# Side-chain requirements of a nanobody against L-2-amino-thiazoline-4-carboxylic acid hydrolase

The surface that the binder covers is a patch of β-strands and adjoining loops on L-2-amino-thiazoline-4-carboxylic acid hydrolase from Euryarchaeota, where charged and hydrophobic side chains lie side by side. The binder is a nanobody (VHH) of 120 residues.

Target sequence: MVRVKDIPEGTRWLMATHVLTRLVVALGQGTAEGTEIPPHLERLFSEMGDEIRIIADRYSMPREHASDLVQTLGAVSVILFGPAFETRFIEGFPEEAVIRLTECAMFRDEPGSEVSPSRVNAVCTAYVKHAIEALNPDYAITTTRARCGGDPFCEMVITRKKG

Starting binder sequence: EVQVVESGGGLVQPGGSLRLSCAASGFTSSNVRVSWGWYRQAPGNQHERVAIIFGSGRTTYPDSVKGRFTISRDNAKNTGYLQMNSLKSEDTAVYYCAAFILSNGQTLYWGQGTQVTVSS

Every structure here, and every verdict on whether a change strengthens, weakens or maintains binding, is computed rather than measured. Each candidate is built on and compared with the best design so far, called the incumbent. Numbering is sequential along each chain and follows no antibody scheme.

## 1. R58Y

If R58Y is introduced, binding is predicted to weaken greatly. In the starting design, R58 in CDR2 forms a salt bridge with target E96. Tyrosine cannot supply the positive charge, which may be why the candidate has no reliably modelled position on the target.

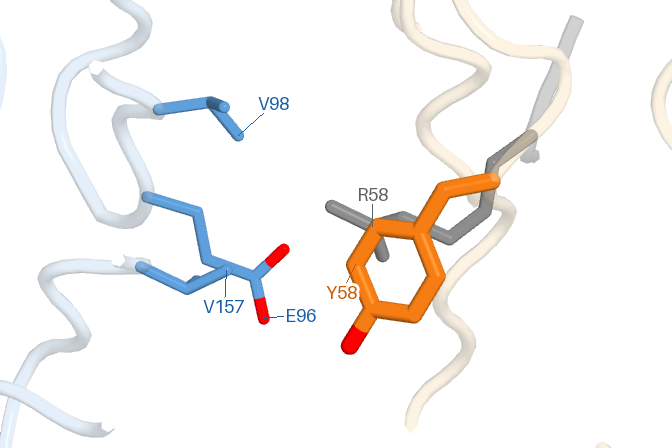
R58Y beside target E96, V98 and V157, with the old side chain gray, the new one orange and target residues blue. The close-ups each come from a single predicted structure, whose polar contacts are dashed; only those that persist from model to model count as bonds in the text.

## 2. S35H

Computationally, the binder carrying S35H binds far less favorably than the incumbent. S35 in CDR1 hydrogen-bonds to target E91 and rests against target F93. Histidine yields no dependable pose, plausibly because its ring needs more room than this position offers.

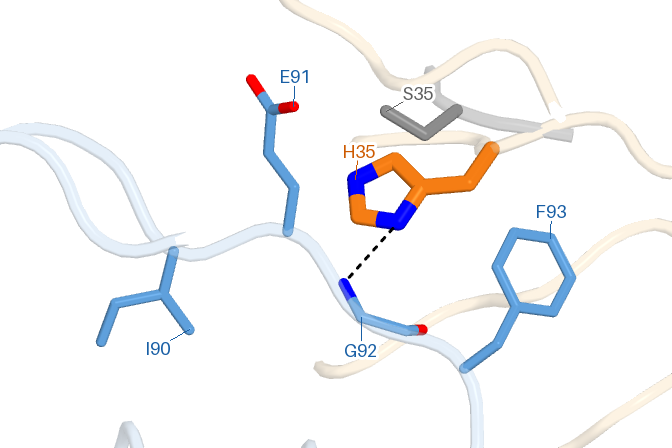
S35H near target I90, E91, G92 and F93.

## 3. L102V

With L102V, predicted binding improves. Leucine at this CDR3 position lies against target I90 and E91, whereas the shorter valine only grazes target R88 and I90. These lighter contacts do not explain the gain. The candidate becomes the incumbent.

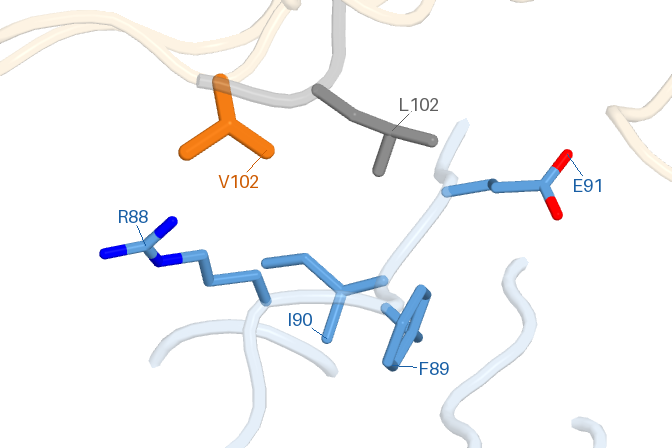
L102V alongside target R88, F89, I90 and E91.

## 4. G37M, G55A and S56T

Setting G37M, G55A and S56T against the incumbent gives the incumbent a large predicted advantage. Binder G37 and S56 only brush target F93 and R100, respectively, while the backbone of binder G55 hydrogen-bonds to target E91. All three replacements add bulk, so crowding is possible, but the resulting pose is uncertain and no single change can be blamed.

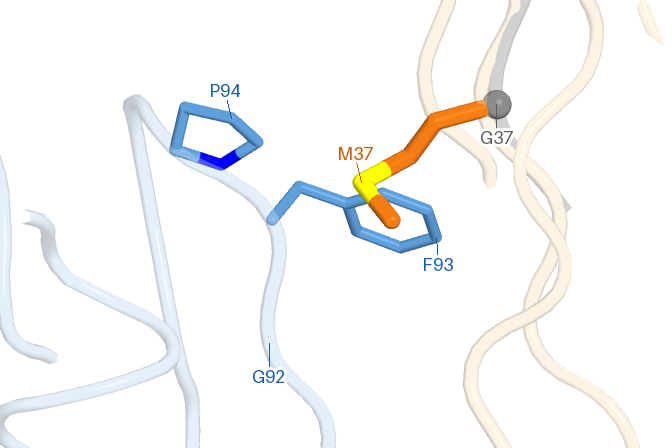
G37M overlaid on the earlier design's pose, near target G92, F93 and P94.

## 5. R58L

The R58L substitution sharply reduces predicted affinity, and no convincing complex emerges. Like tyrosine, leucine cannot form a salt bridge with target E96. That two differently shaped neutral residues fare alike suggests that the charge matters in this incumbent.

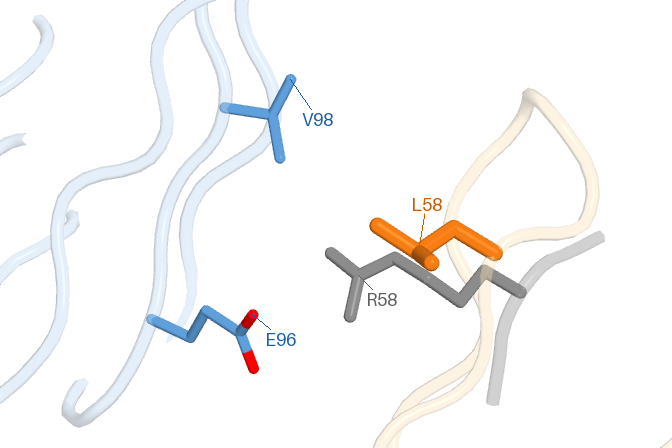
R58L near target E96 and V98.

## 6. S35V, R58Y and F100M

If S35V, R58Y and F100M are introduced together, binding is expected to weaken severely. Binder S35 and R58 make polar contacts with target E91 and E96, and F100 in CDR3 covers the target from I90 to F93. Their replacements cannot be placed with confidence. Since R58Y is very costly alone, the result says little about the other two changes.

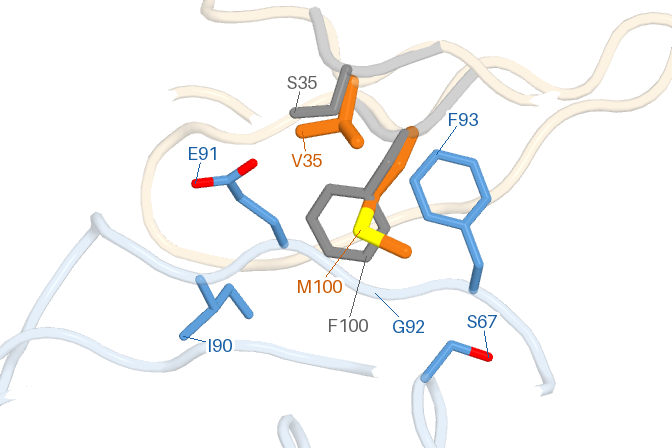
F100M and S35V overlaid on the earlier design's pose, near target I90 to F93.

## 7. W36L

In the computation, the W36L candidate binds much less favorably than the incumbent. W36 in CDR1 makes only marginal contact with target F93, yet leucine leaves the binding mode unresolved. The contacts do not account for this, though an effect on the nanobody's own packing is conceivable.

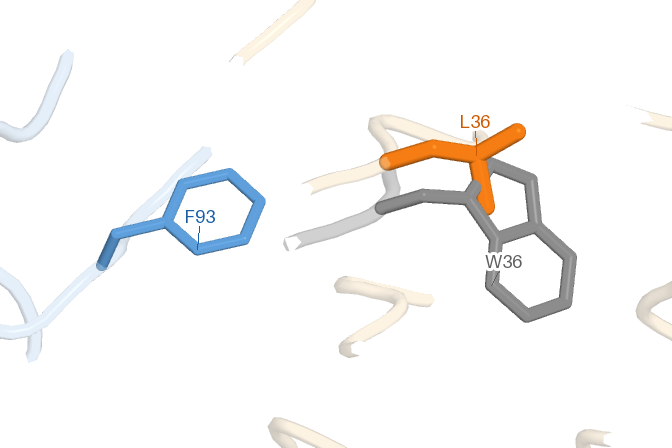
W36L beside target F93.

## 8. F54Y, G55S and F100L

With F54Y, G55S and F100L, modelled binding improves. In CDR2, Y54 keeps the ring's contacts with target E91, F93, E96 and V98 and adds a hydrogen bond to E96. Binder S55 retains the backbone hydrogen bond to target E91 and adds bonds to target E91 and R100. Binder L100 still covers target E91 to F93 but no longer I90.

Elsewhere, binder R33 gains a hydrogen bond to the backbone of target R88. Binder T60 now lies against and hydrogen-bonds to target E96, which loses its salt bridge with binder R58. Binder Y39 loses its packing against target P94, and binder T107 its hydrogen bond to target Q71. The new polar network may underlie the gain, although no change is isolated. All three are carried forward.

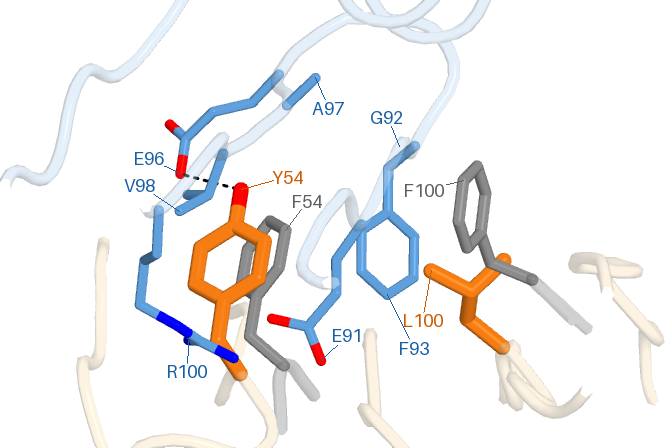
F54Y and F100L among target E91, F93, E96, V98 and R100.

## 9. L108H

Between L108H and the incumbent, the predicted advantage lies heavily with the incumbent. L108 in CDR3 sits against target F93 and P94, both nonpolar. The more polar histidine probably suits this patch poorly, and the candidate finds no trustworthy pose.

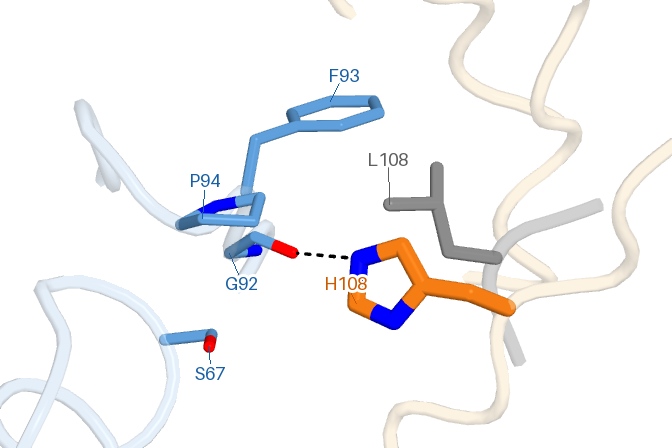
L108H near target G92, F93 and P94.

## 10. S35G

The S35G substitution is roughly neutral for predicted affinity and is not retained. Glycine gives up serine's hydrogen bond and only skims target E91 and F93. The bond therefore appears dispensable, which supports size as the difficulty with histidine at this position.

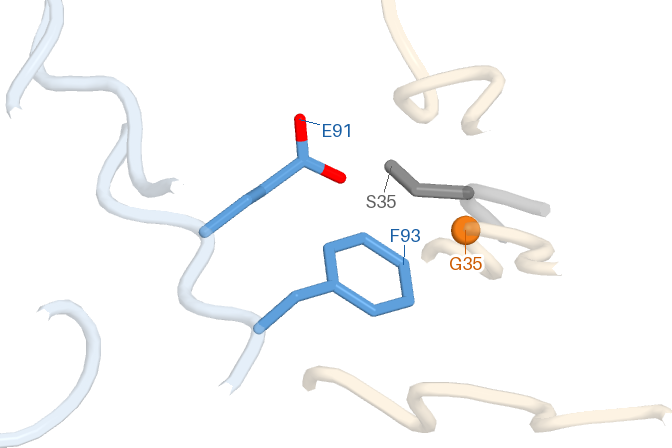
S35G beside target E91 and F93.

## 11. W36F, I52K and S56Q

If W36F, I52K and S56Q are introduced, predicted binding weakens greatly. Binder F36 remains in slight contact with target F93. In CDR2, K52 keeps isoleucine's contact with that ring and adds a salt bridge to target E95, while Q56 lies against target R100 without serine's hydrogen bond. Binder Y54 and T60 also stop packing against target E96. These losses, or the cost of placing a charge beside a hydrophobic patch, may outweigh the new salt bridge.

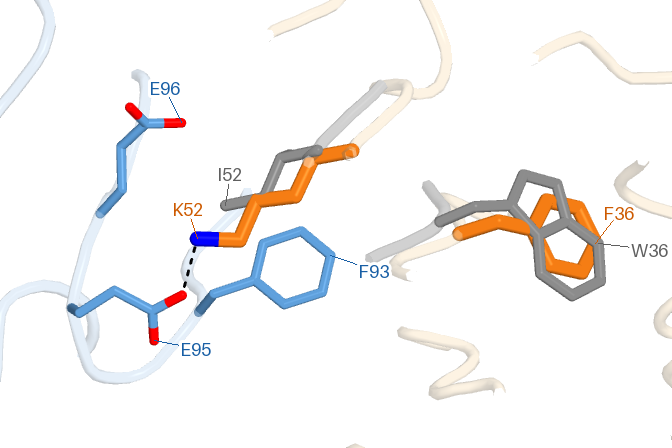
I52K and W36F near target F93, E95 and E96.

## 12. W36M

Computationally, the binder carrying W36M binds comparably to the incumbent, which stays in place. Methionine, like tryptophan, scarcely reaches target F93. The contacts do not reveal why it is tolerated when leucine, tried on an earlier incumbent, is not.

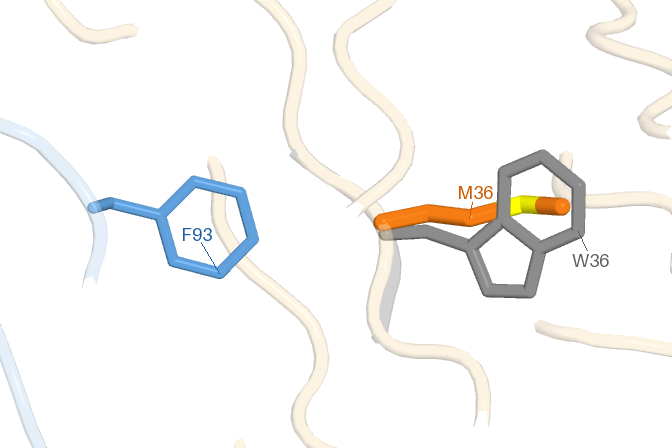
W36M beside target F93.

## 13. R33S, S56A and V102E

With R33S, S56A and V102E, predicted binding suffers. R33 in CDR1 hydrogen-bonds to the backbone of target R88 and leans on target F89, whereas serine makes no lasting contact. Binder A56 loses the hydrogen bond to target R100, and binder E102 trades valine's faint contacts with target I90 and E91 for one with R88. Binder Q106 also loses its bond to the backbone of target G92. The lost hydrogen bonds, and an added acid near an acidic surface, could each contribute.

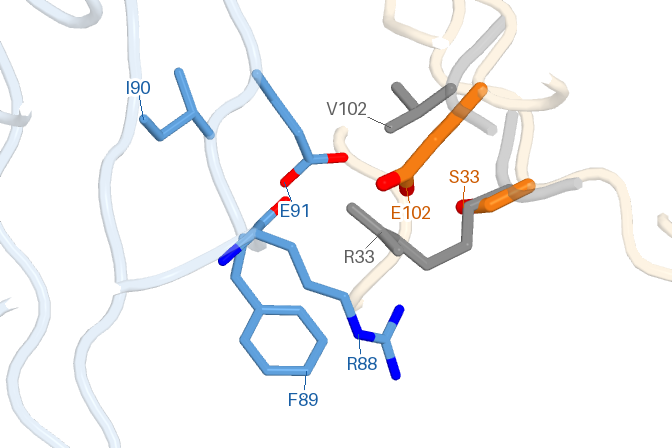
R33S and V102E alongside target R88 to E91.

## 14. Y54K, S56K and Q106L

Comparing Y54K, S56K and Q106L with the incumbent, the prediction strongly favors the incumbent. The changes remove the binder ring that spans target E91, F93, E96 and V98, put a positive charge where serine bonds to target R100, and eliminate the CDR3 amide that bonds to the backbone of target I90 and G92. Any of these could be responsible, and the model offers no dependable complex.

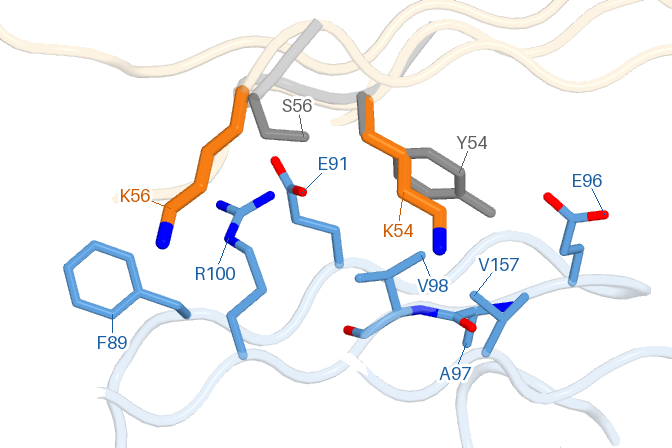
Y54K and S56K overlaid on the earlier design's pose, near target E91, E96, V98 and R100.

## 15. Y54H

The Y54H substitution reduces predicted affinity. Histidine hydrogen-bonds to target E91 and E96 and still lies against E91, F93 and V98, while binder R33 gains a salt bridge to target E91. However, the smaller ring no longer packs against target E96, suggesting that coverage matters more here than additional polar contacts.

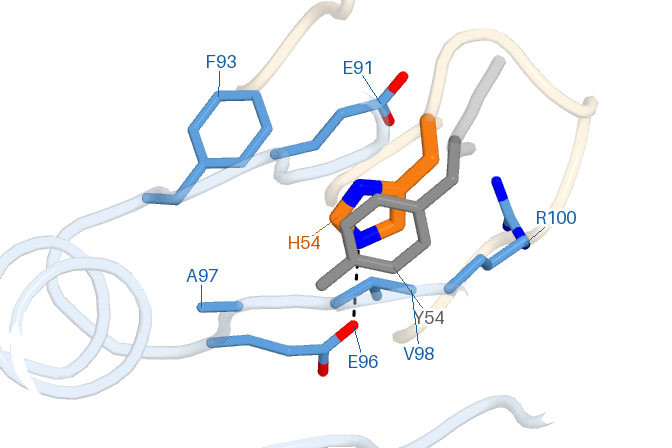
Y54H among target E91, F93, E96 and V98.

## 16. S35Y, Y54L and T60N

If S35Y, Y54L and T60N are introduced, binding is expected to fall steeply. Binder Y54 and T60, both hydrogen-bond partners of target E96, are replaced, and a large ring succeeds the serine beside target E91 and F93. Crowding at binder position 35 would agree with S35H, but the pose is uncertain and the effects cannot be separated.

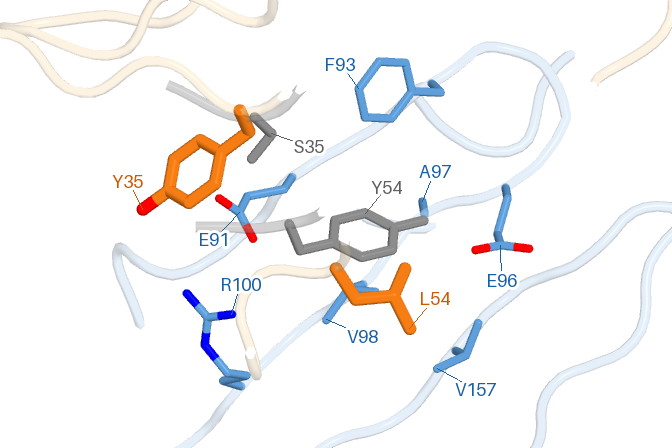
Y54L and S35Y overlaid on the earlier design's pose, near target E91, F93, E96 and V98.

## 17. S35A

Computationally, the binder carrying S35A binds more favorably than the incumbent and replaces it. Alanine gives up the hydrogen bond to target E91 but, unlike glycine, stays packed against target F93. Binder R33 meanwhile gains a salt bridge with target E91. A methyl group plausibly suits the aromatic neighbor while leaving the glutamate to the arginine.

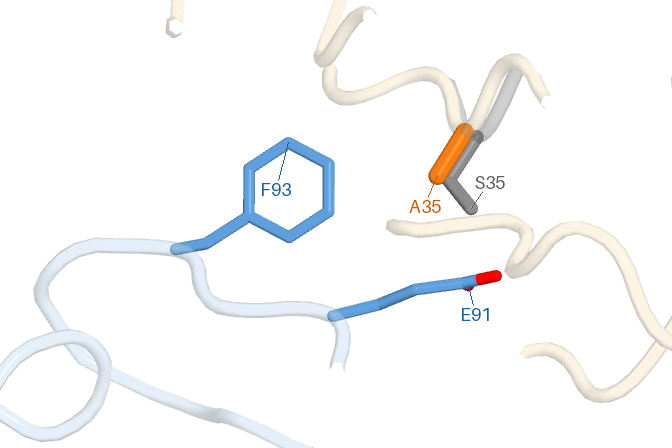
S35A beside target E91 and F93.

## 18. Y54F, R58Y and V102S

With Y54F, R58Y and V102S, predicted binding suffers greatly. Binder F54 keeps the ring contacts and adds target A97, but cannot hydrogen-bond to target E96. Binder R58, by now paired with target E155, exchanges that salt bridge for tyrosine's contact with target V157. Binder S102 only brushes target I90, and binder S56 rests on target R100 without its hydrogen bond. Added packing apparently fails to repay the lost polar contacts, though no one change can be singled out.

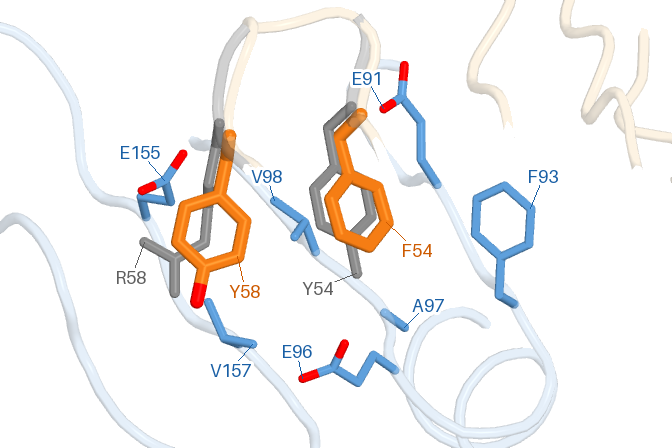
Y54F and R58Y near target F93, E96, A97, E155 and V157.

## The final design and what the target asks of a binder

The best design overall is candidate 17, which carries S35A, F54Y, G55S, F100L and L102V. It is predicted to bind far better than the start, with a confidently modelled interface.

Final binder sequence: EVQVVESGGGLVQPGGSLRLSCAASGFTSSNVRVAWGWYRQAPGNQHERVAIIYSSGRTTYPDSVKGRFTISRDNAKNTGYLQMNSLKSEDTAVYYCAALIVSNGQTLYWGQGTQVTVSS

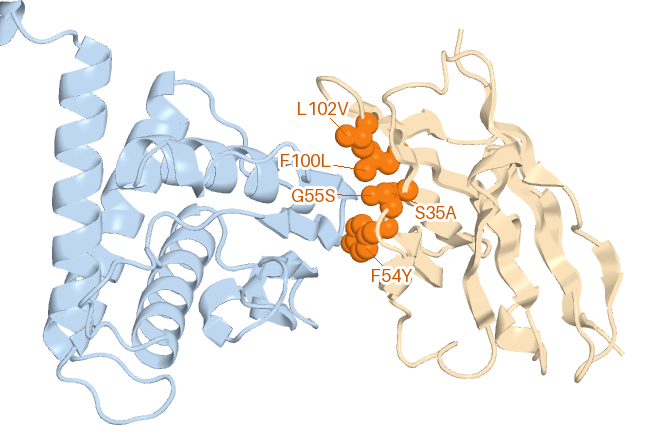
The whole final complex, with the target pale blue, the binder pale orange and side chains that differ from the start as orange spheres.

The predictions favor a largely nonpolar enclosure for target F93, formed by binder A35, I52, Y54, L100 and L108. Position 35 does best with a small side chain, preferably alanine, position 54 with a broad aromatic ring such as tyrosine, and position 108 with leucine rather than histidine.

Around this core, the favored design pairs charged target residues with complementary partners. Binder R33 and S55 engage target E91, binder Y39 meets target E95, binder Y54 and T60 share target E96, and binder S56 bonds to target R100. Binder R58 and D63 form salt bridges with target E155 and K162, respectively, while binder Q106 holds the target backbone.

The predictions argue against bulk at binder position 35, tyrosine or leucine in place of R58, leucine at 36, and combinations that strip the surrounding hydrogen bonds. An added salt bridge is not enough to recommend a candidate when existing packing is lost along with it.